Side-chain chemistry of a nanobody against a bacterial thioredoxin family protein

This site on a bacterial thioredoxin family protein mixes nonpolar side chains with charged and polar groups across helix, strands and loops. A binder must shield the former from water without leaving the latter short of partners.

Target sequence: MTLSKSAIESPVTLVVYGREECHLCQNMIADLHELQGRLHFQIKLVDIDNDTELTARYGVRIPVLVVDGEEICHYHLNPIALDAYFARIR

Starting nanobody (VHH): QLQLVESGGGLVQAGGSMRLSCAASGFNDINEMGWHRQAPGKQRELVAYIKYKSVDYDDSVKGRFTISRDNTKNTVYLQMNSLKVEDTAVYYCAADVLTFKGNYTYWGQGTQVTVSS

Modelled complex:
């Protein structure tokens, strides 16, 4: 069974580094879900507490939004920065 | 307590209409919601889902069924029009939740829809 989508559907994965019981992390996820109505991407959540190196790198800065190794924003979603990324990859 | 409660099922004549509701309680963030159905002797199959403003349908129900969501109540609806005997099944509400510990699917208990000729 084929589900038809727009011919411009992107496989881009946005990675959110964070942890459970993180208010800012949940806010960023909710904001990203809202943007999926106009931007085509998947969300991947990475629990930084599973890796000592991730905890050291991100622990005081979570949530951190990353795509293709590039940090787009942290603490709060920056829609302008995210839109700029999508404009660059077109 | 995380809970999905379906309502609205019952008996209807072919060609008729029925509206199912599914109320989600105890959930903090739902990635998507949908309806599945299981007819006797068959596997459970996806009928329709909604993810924020995007919707999609199984081909067998396109044009007859409409899924919608009340964002203020975490409630999803399935409006079923032009019902056929082949639509007879137990209808299950499902909710997908994305978390830092994994992606989880929660199911309701199901509601029977019976379409008589």
């Amino acid at each position: 069974m084929t589900l038809s989508k727009s011919a411009i559907e992107s496989p881009v994965t946005l990675v959110v580094y964070g942890r459970e019981e993180c208010h800012l992390c949940q806010n960023m996820i909710a904001d990203l879900h809202e943007l999926q109505g106009r931007l085509h991407f998947q969300i991947k959540l990475v629990d930084i507490d599973n890796d000592t190196e991730l905890t050291a790198r991100y622990g005081v800065r979570i949530p951190v939004l990353v795509v293709d190794g590039e940090e787009i924003c942290h603490y709060h979603l920056n829609p302008i920065a995210l839109d700029a990324y999508f404009a660059r990859i077109r | 307590q995380l809970q999905l409660v379906e309502s609205g099922g019952g008996l209807v004549q072919a060609g008729g209409s029925m509206r199912l509701s599914c109320a989600a309680s105890g959930f903090n963030d739902i990635n998507e919601m949908g309806w599945h159905r299981q007819a006797p002797g068959k596997q459970r199959e996806l009928v329709a889902y909604i993810k924020y403003k995007s919707v999609d349908y199984d081909d067998s129900v396109k044009g007859r069924f409409t899924i919608s969501r009340d964002n203020t109540k975490n409630t999803v609806y399935l409006q079923m029009n032009s019902l056929k005997v082949e639509d007879t099944a137990v209808y299950y509400c499902a909710a997908d939740v994305l978390t830092f510990k994994g992606n989880y699917t929660y199911w309701g208990q199901g509601t029977q829809v019976t379409v008589s000729s």

All structures and outcomes here are computed predictions about the interface, not measurements. Numbering runs sequentially along each chain rather than by an antibody scheme. Each trial makes replacements in the current lead, initially the starting nanobody.

What happens with Y52R and D56M, both in CDR2? The pair is predicted to be deleterious. Y52 lies against target E34 and hydrogen-bonds to it, while D56 has no consistent contact. Arginine could in principle pair with that glutamate, but the variant cannot be placed reliably, and neither replacement can be singled out.

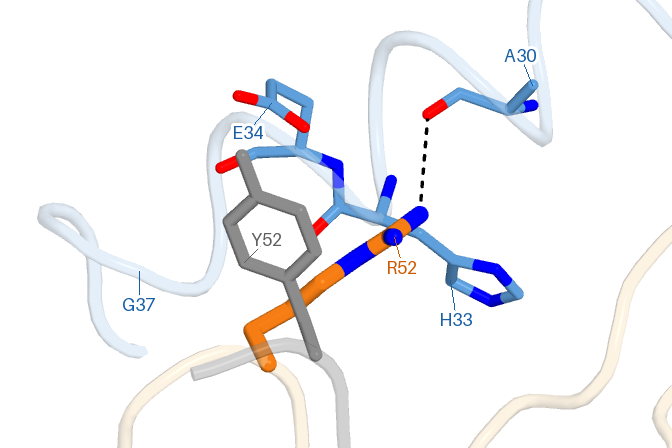
Y52R near target H33 and E34, with the old side chain gray, the new one orange and target residues blue. In every panel, a dashed line is a polar contact in that particular model; some don't hold up in repeat predictions, and the text doesn't count them.

How does F100E in CDR3 fare? It gives a poorer predicted binder. F100 nestles among target V16, G18, R19, E20, C25, I29, L45, V46 and D47; with glutamate, no dependable binding mode emerges. A carboxylate probably suits neither the pocket's nonpolar lining nor its acidic residues.

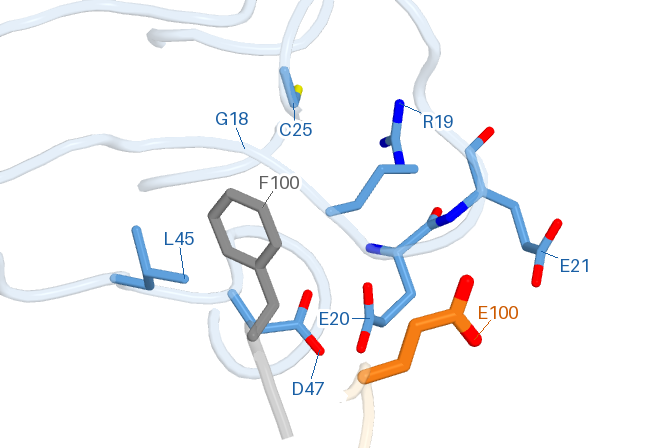
F100E laid onto the earlier design's pose, beside target E20, C25, L45 and D47.

Does K101R, next along CDR3, make a difference? It is predicted to be neutral, so lysine stays. Both side chains rest against target E20, but arginine lacks the salt bridge to target D47 despite keeping the charge. A new contact between binder Y49 and target L3 may compensate.

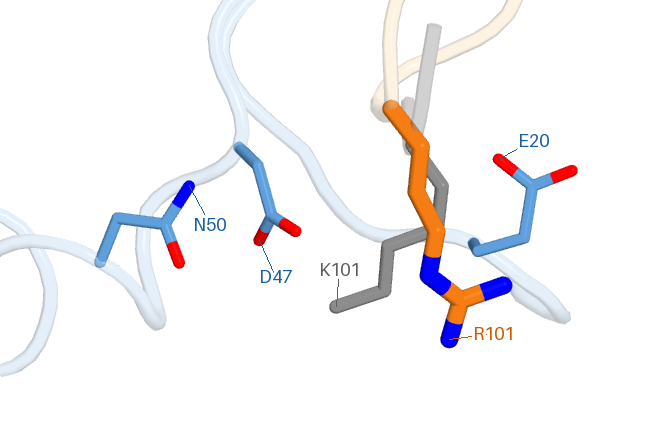
K101R near target E20 and D47.

What about Y52S in CDR2 with F100V in CDR3? The variant is a poorer predicted binder, and its placement is uncertain. Smaller side chains replace the rings that meet target E34 and the pocket around target L45, so lost contact surface at either site could be responsible.

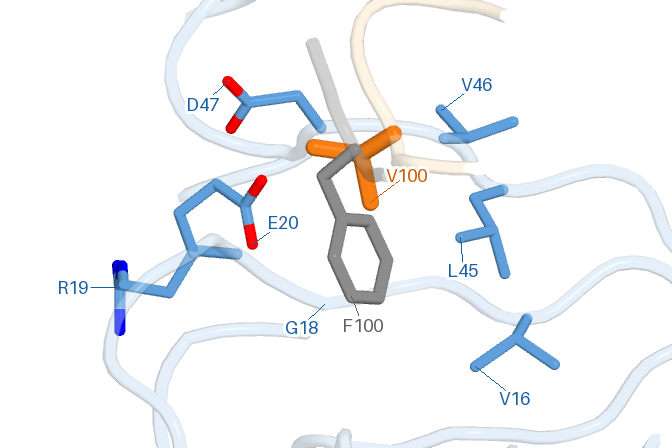
F100V laid onto the earlier design's pose, near target V16, E20 and L45.

What follows from D29Q and N31D in CDR1? Together they are predicted to be beneficial, and both enter the current lead. The old residues only graze target H33, whereas Q29 settles against target A30 and H33, and D31 against H33. A closer fit along this helix plausibly explains their joint effect.

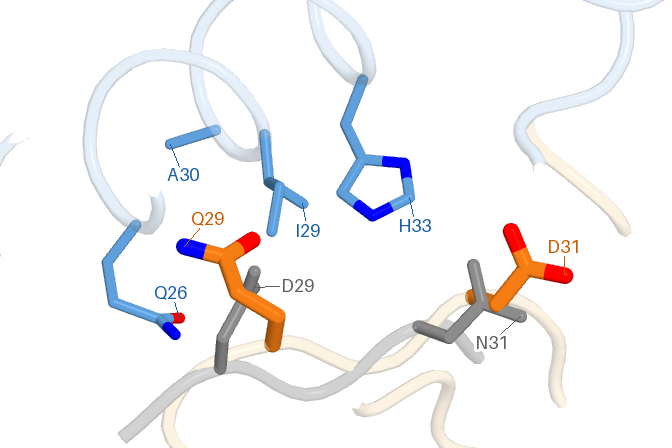
D29Q and N31D beside target A30 and H33.

How does D96L in CDR3 compare? It makes a better predicted binder and is carried forward. Aspartate merely brushes target M1, while leucine lies against target L3, a natural nonpolar partner. Binder H36 also gains contact with L3, binder L46 meets target K5, and binder E32 hydrogen-bonds to target S4. The target's N-terminal segment appears to be seated more snugly.

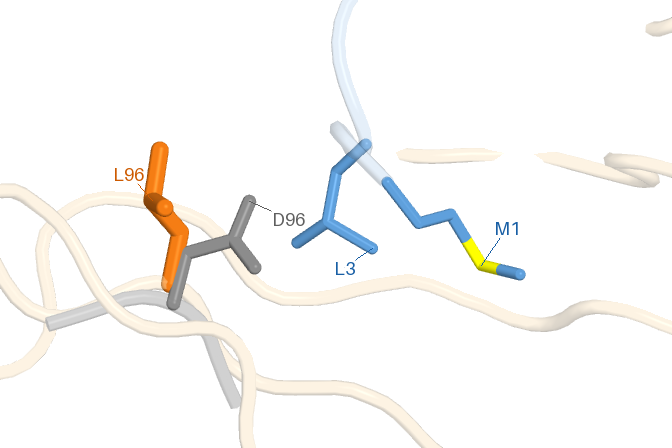
D96L near target M1 and L3.

What does I30Q do in CDR1? It is predicted to be strongly deleterious. Glutamine makes fuller contact with target H33 than isoleucine does, but binder Q29 and E32 lose their hydrogen bonds to target H33 and S4, and binder H36 leaves target L3. Isoleucine may support the loop's shape.

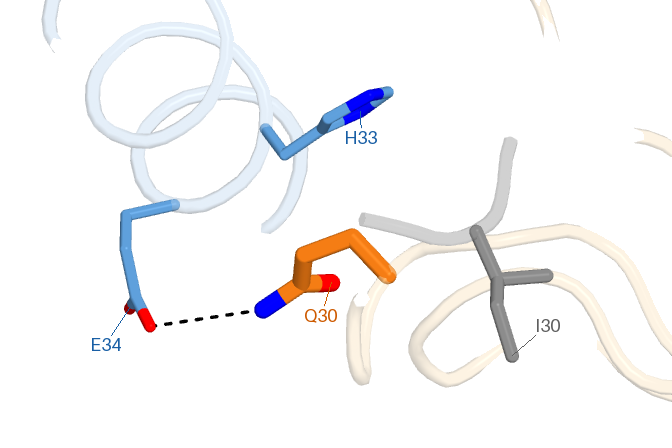
I30Q near target H33 and E34.

What comes of pairing E32Y in CDR1 with A94L in CDR3? The result is a much poorer predicted binder. E32 and A94 both touch target L3, and E32 hydrogen-bonds to target S4. Larger residues might crowd this segment, though the variant yields no trustworthy arrangement to inspect.

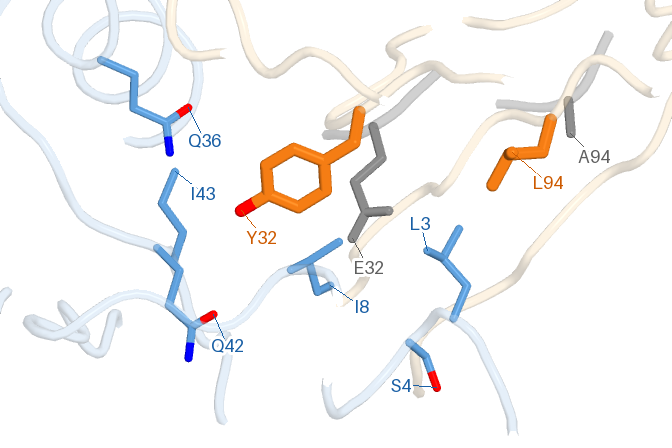
E32Y and A94L near target L3, S4 and I8.

How do I30S in CDR1 and D58Q in CDR2 fare? They are predicted to be highly deleterious. Position 58 skims target K5 either way. Serine increases contact with target H33, yet binder Q29 loses its hydrogen bond there and its contact with target A30, and binder E32 loses its bond to target S4. The resemblance to I30Q suggests, without proving, that polar residues at 30 unsettle CDR1.

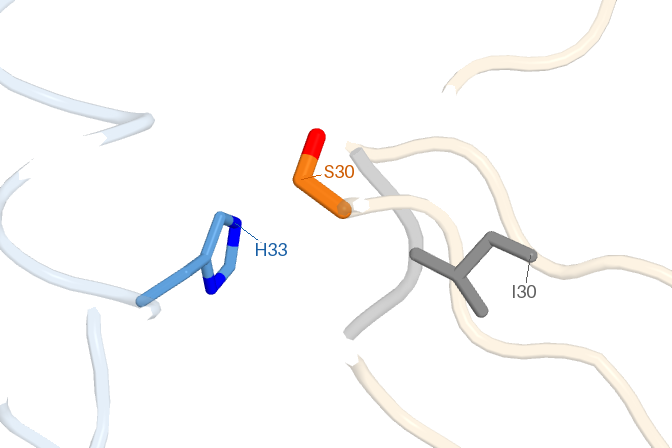
I30S beside target H33.

What is the effect of Q29S and M33I in CDR1? This better predicted binder becomes the current lead. Serine preserves the contacts with target A30 and H33, including the hydrogen bond, while position 33 stays at the fringe of target L3. Binder N28 gains a hydrogen bond to the backbone of target Q26, so either replacement, or both, may help the loop settle.

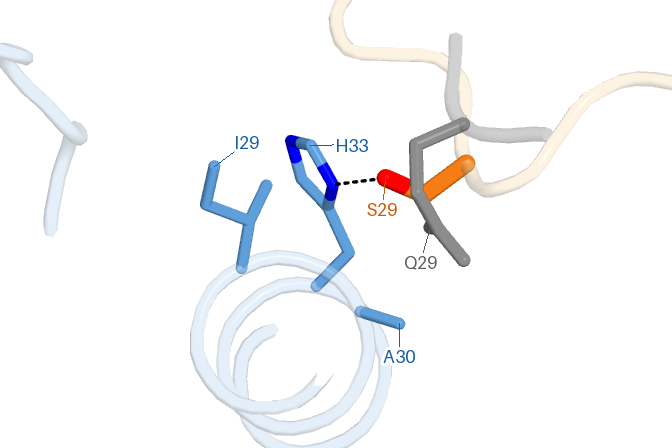
Q29S near target I29, A30 and H33.

What does F100V do alone in CDR3? It is predicted to be strongly deleterious. In the current lead, F100 fills its pocket and makes a backbone hydrogen bond with target E20; the valine variant has no reliable placement. Valine is nonpolar but probably too short to span the pocket.

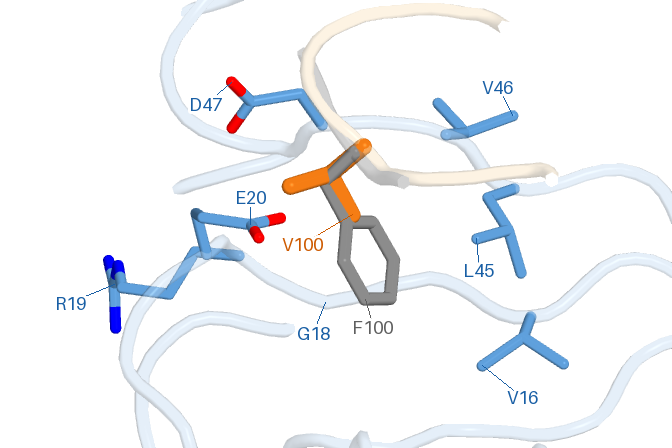
F100V laid onto the earlier design's pose, beside target V16, L45 and V46.

What about K53Y in CDR2 with L98M in CDR3? They give a far poorer predicted binder. K53 rests on target H40, and L98 on target I43 and L45. Tyrosine and methionine reach more residues, but only glancingly, which suggests a looser fit. Binder H36 gains target M1, but binder Y52 leaves target H40 and binder S29 loses its bond to target H33.

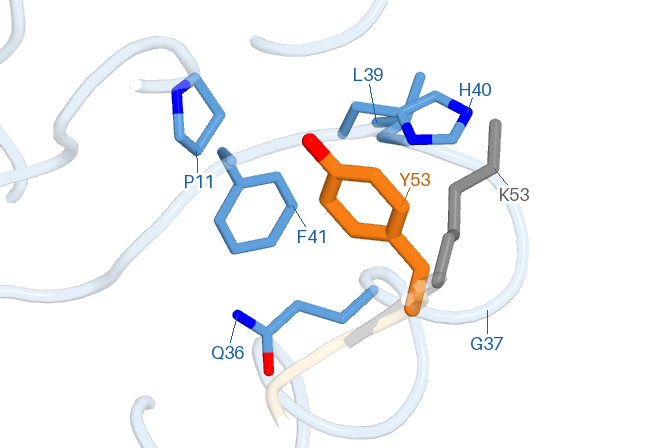
K53Y near target P11, Q36, H40 and F41.

How do E32W in CDR1 and T105A in CDR3 compare? This combination is predicted to be highly deleterious. Tryptophan still touches target L3 but lacks glutamate's hydrogen bond to target S4, and alanine gives up threonine's bond to the backbone of target M1. Binder S29 and D31 also lose interactions with the target helix. Either missing hydrogen bond could contribute.

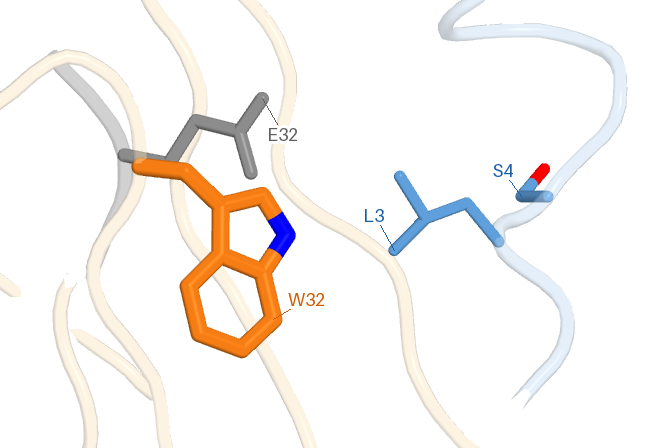
E32W beside target L3 and S4.

What happens with S29F in CDR1 and Y49F in CDR2? A poorer predicted binder results. F29 lies against target I29 and A30 without the hydrogen bond to H33, while F49 keeps target S4 but loses I8. Binder N28 and D31 lose hydrogen bonds too, and binder Y52 leaves target H40. Either lost hydroxyl, or the bulk at 29, may matter.

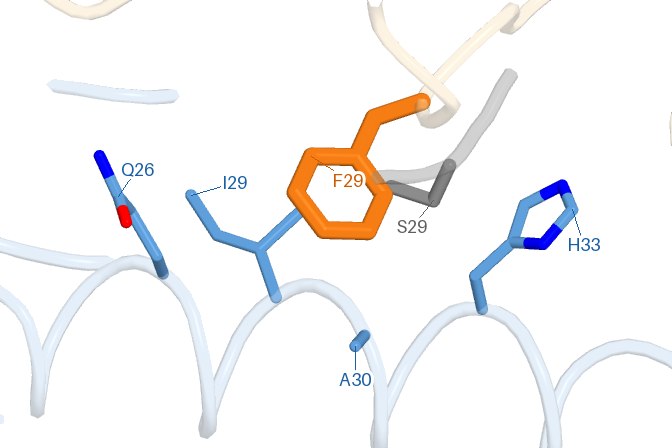
S29F near target I29, A30 and H33.

What do Y49E and D58Y do in CDR2? They are predicted to be strongly deleterious. Y49's contacts with target S4 and I8 vanish, as does D58's faint touch on target K5. The nanobody shifts, and binder N28 and S29 lose their links to the helix. Glutamate is probably a poor substitute for a ring beside nonpolar I8, though its effect is not isolated.

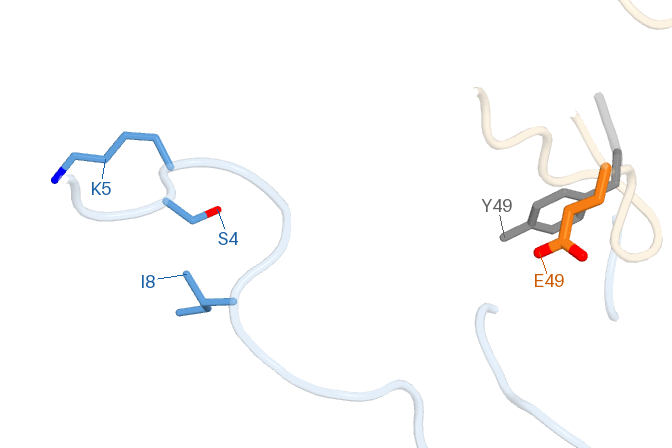
Y49E near target S4, K5 and I8.

How does I33W in CDR1 fare with K101S in CDR3? The variant is a much poorer predicted binder. Serine forfeits the salt bridge to target D47 and scarcely reaches E20; tryptophan loses isoleucine's light contact with target L3. Binder Y49 picks up L3, but binder N28 loses its bond to target Q26. Lost charge pairing and a crowded CDR1 are both plausible causes.

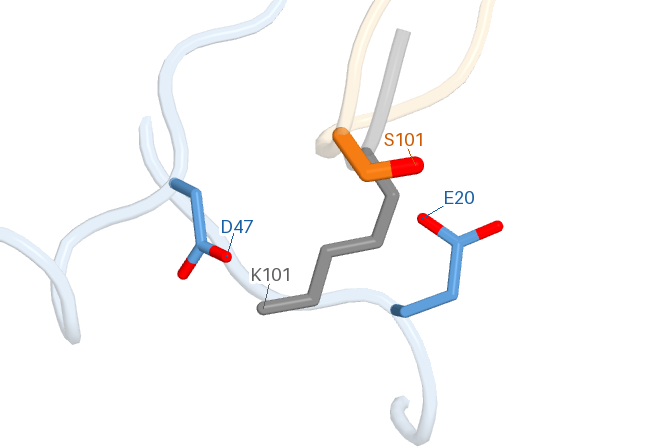
K101S beside target E20 and D47.

What follows from K53D in CDR2 and F100W in CDR3? The pair is predicted to be highly deleterious. Aspartate loses target H40, while tryptophan occupies the pocket without the contact to target V16 or the backbone bond with E20. The nanobody moves: binder Y52 meets target H33 and binder N103 bonds to the backbone of target I43, but binder N28 and S29 lose their helix interactions. The larger ring, the reversed charge or both may drive the shift.

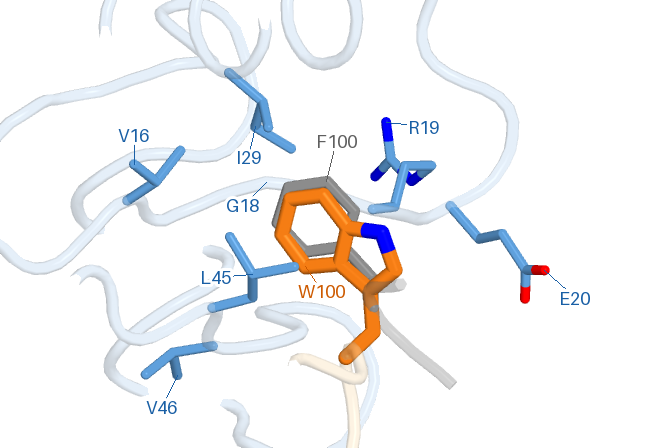
F100W near target V16, E20, I29 and L45.

The best design overall carries D29S, N31D, M33I and D96L relative to the start. It is a far better predicted binder than the starting nanobody, with an interface modelled at moderate confidence.

Final sequence: QLQLVESGGGLVQAGGSMRLSCAASGFNSIDEIGWHRQAPGKQRELVAYIKYKSVDYDDSVKGRFTISRDNTKNTVYLQMNSLKVEDTAVYYCAALVLTFKGNYTYWGQGTQVTVSS

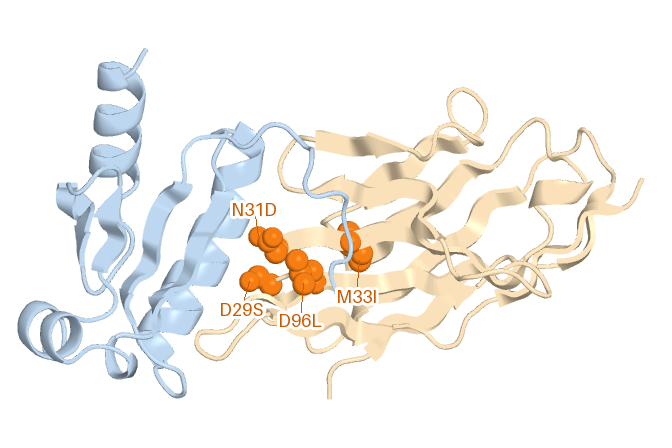
The whole final complex, with the target pale blue, the binder pale orange and side chains that differ from the start as orange spheres.

Against this target, the predictions favor phenylalanine at binder position 100 in the pocket, flanked by L98 on target I43 and L45 and a positive residue at 101 near target E20 and D47. Along the target's N-terminal segment, they favor nonpolar L96 against L3, accompanied by binder Y49's ring and hydrogen bonds from binder E32 and T105. At the target helix, they favor small polar binder residues, N28, S29 and D31, with isoleucine kept at 30, while binder Y52 and K53 cover target H40.

They disfavor glutamate or valine at 100 and glutamine at 30. Less certainly, since these replacements come in pairs, they disfavor bulky aromatics at 29, 32 and 33, acids at 49 and 53, and tryptophan at 100. Fuller contact at one position is not expected to help if it costs hydrogen bonds elsewhere.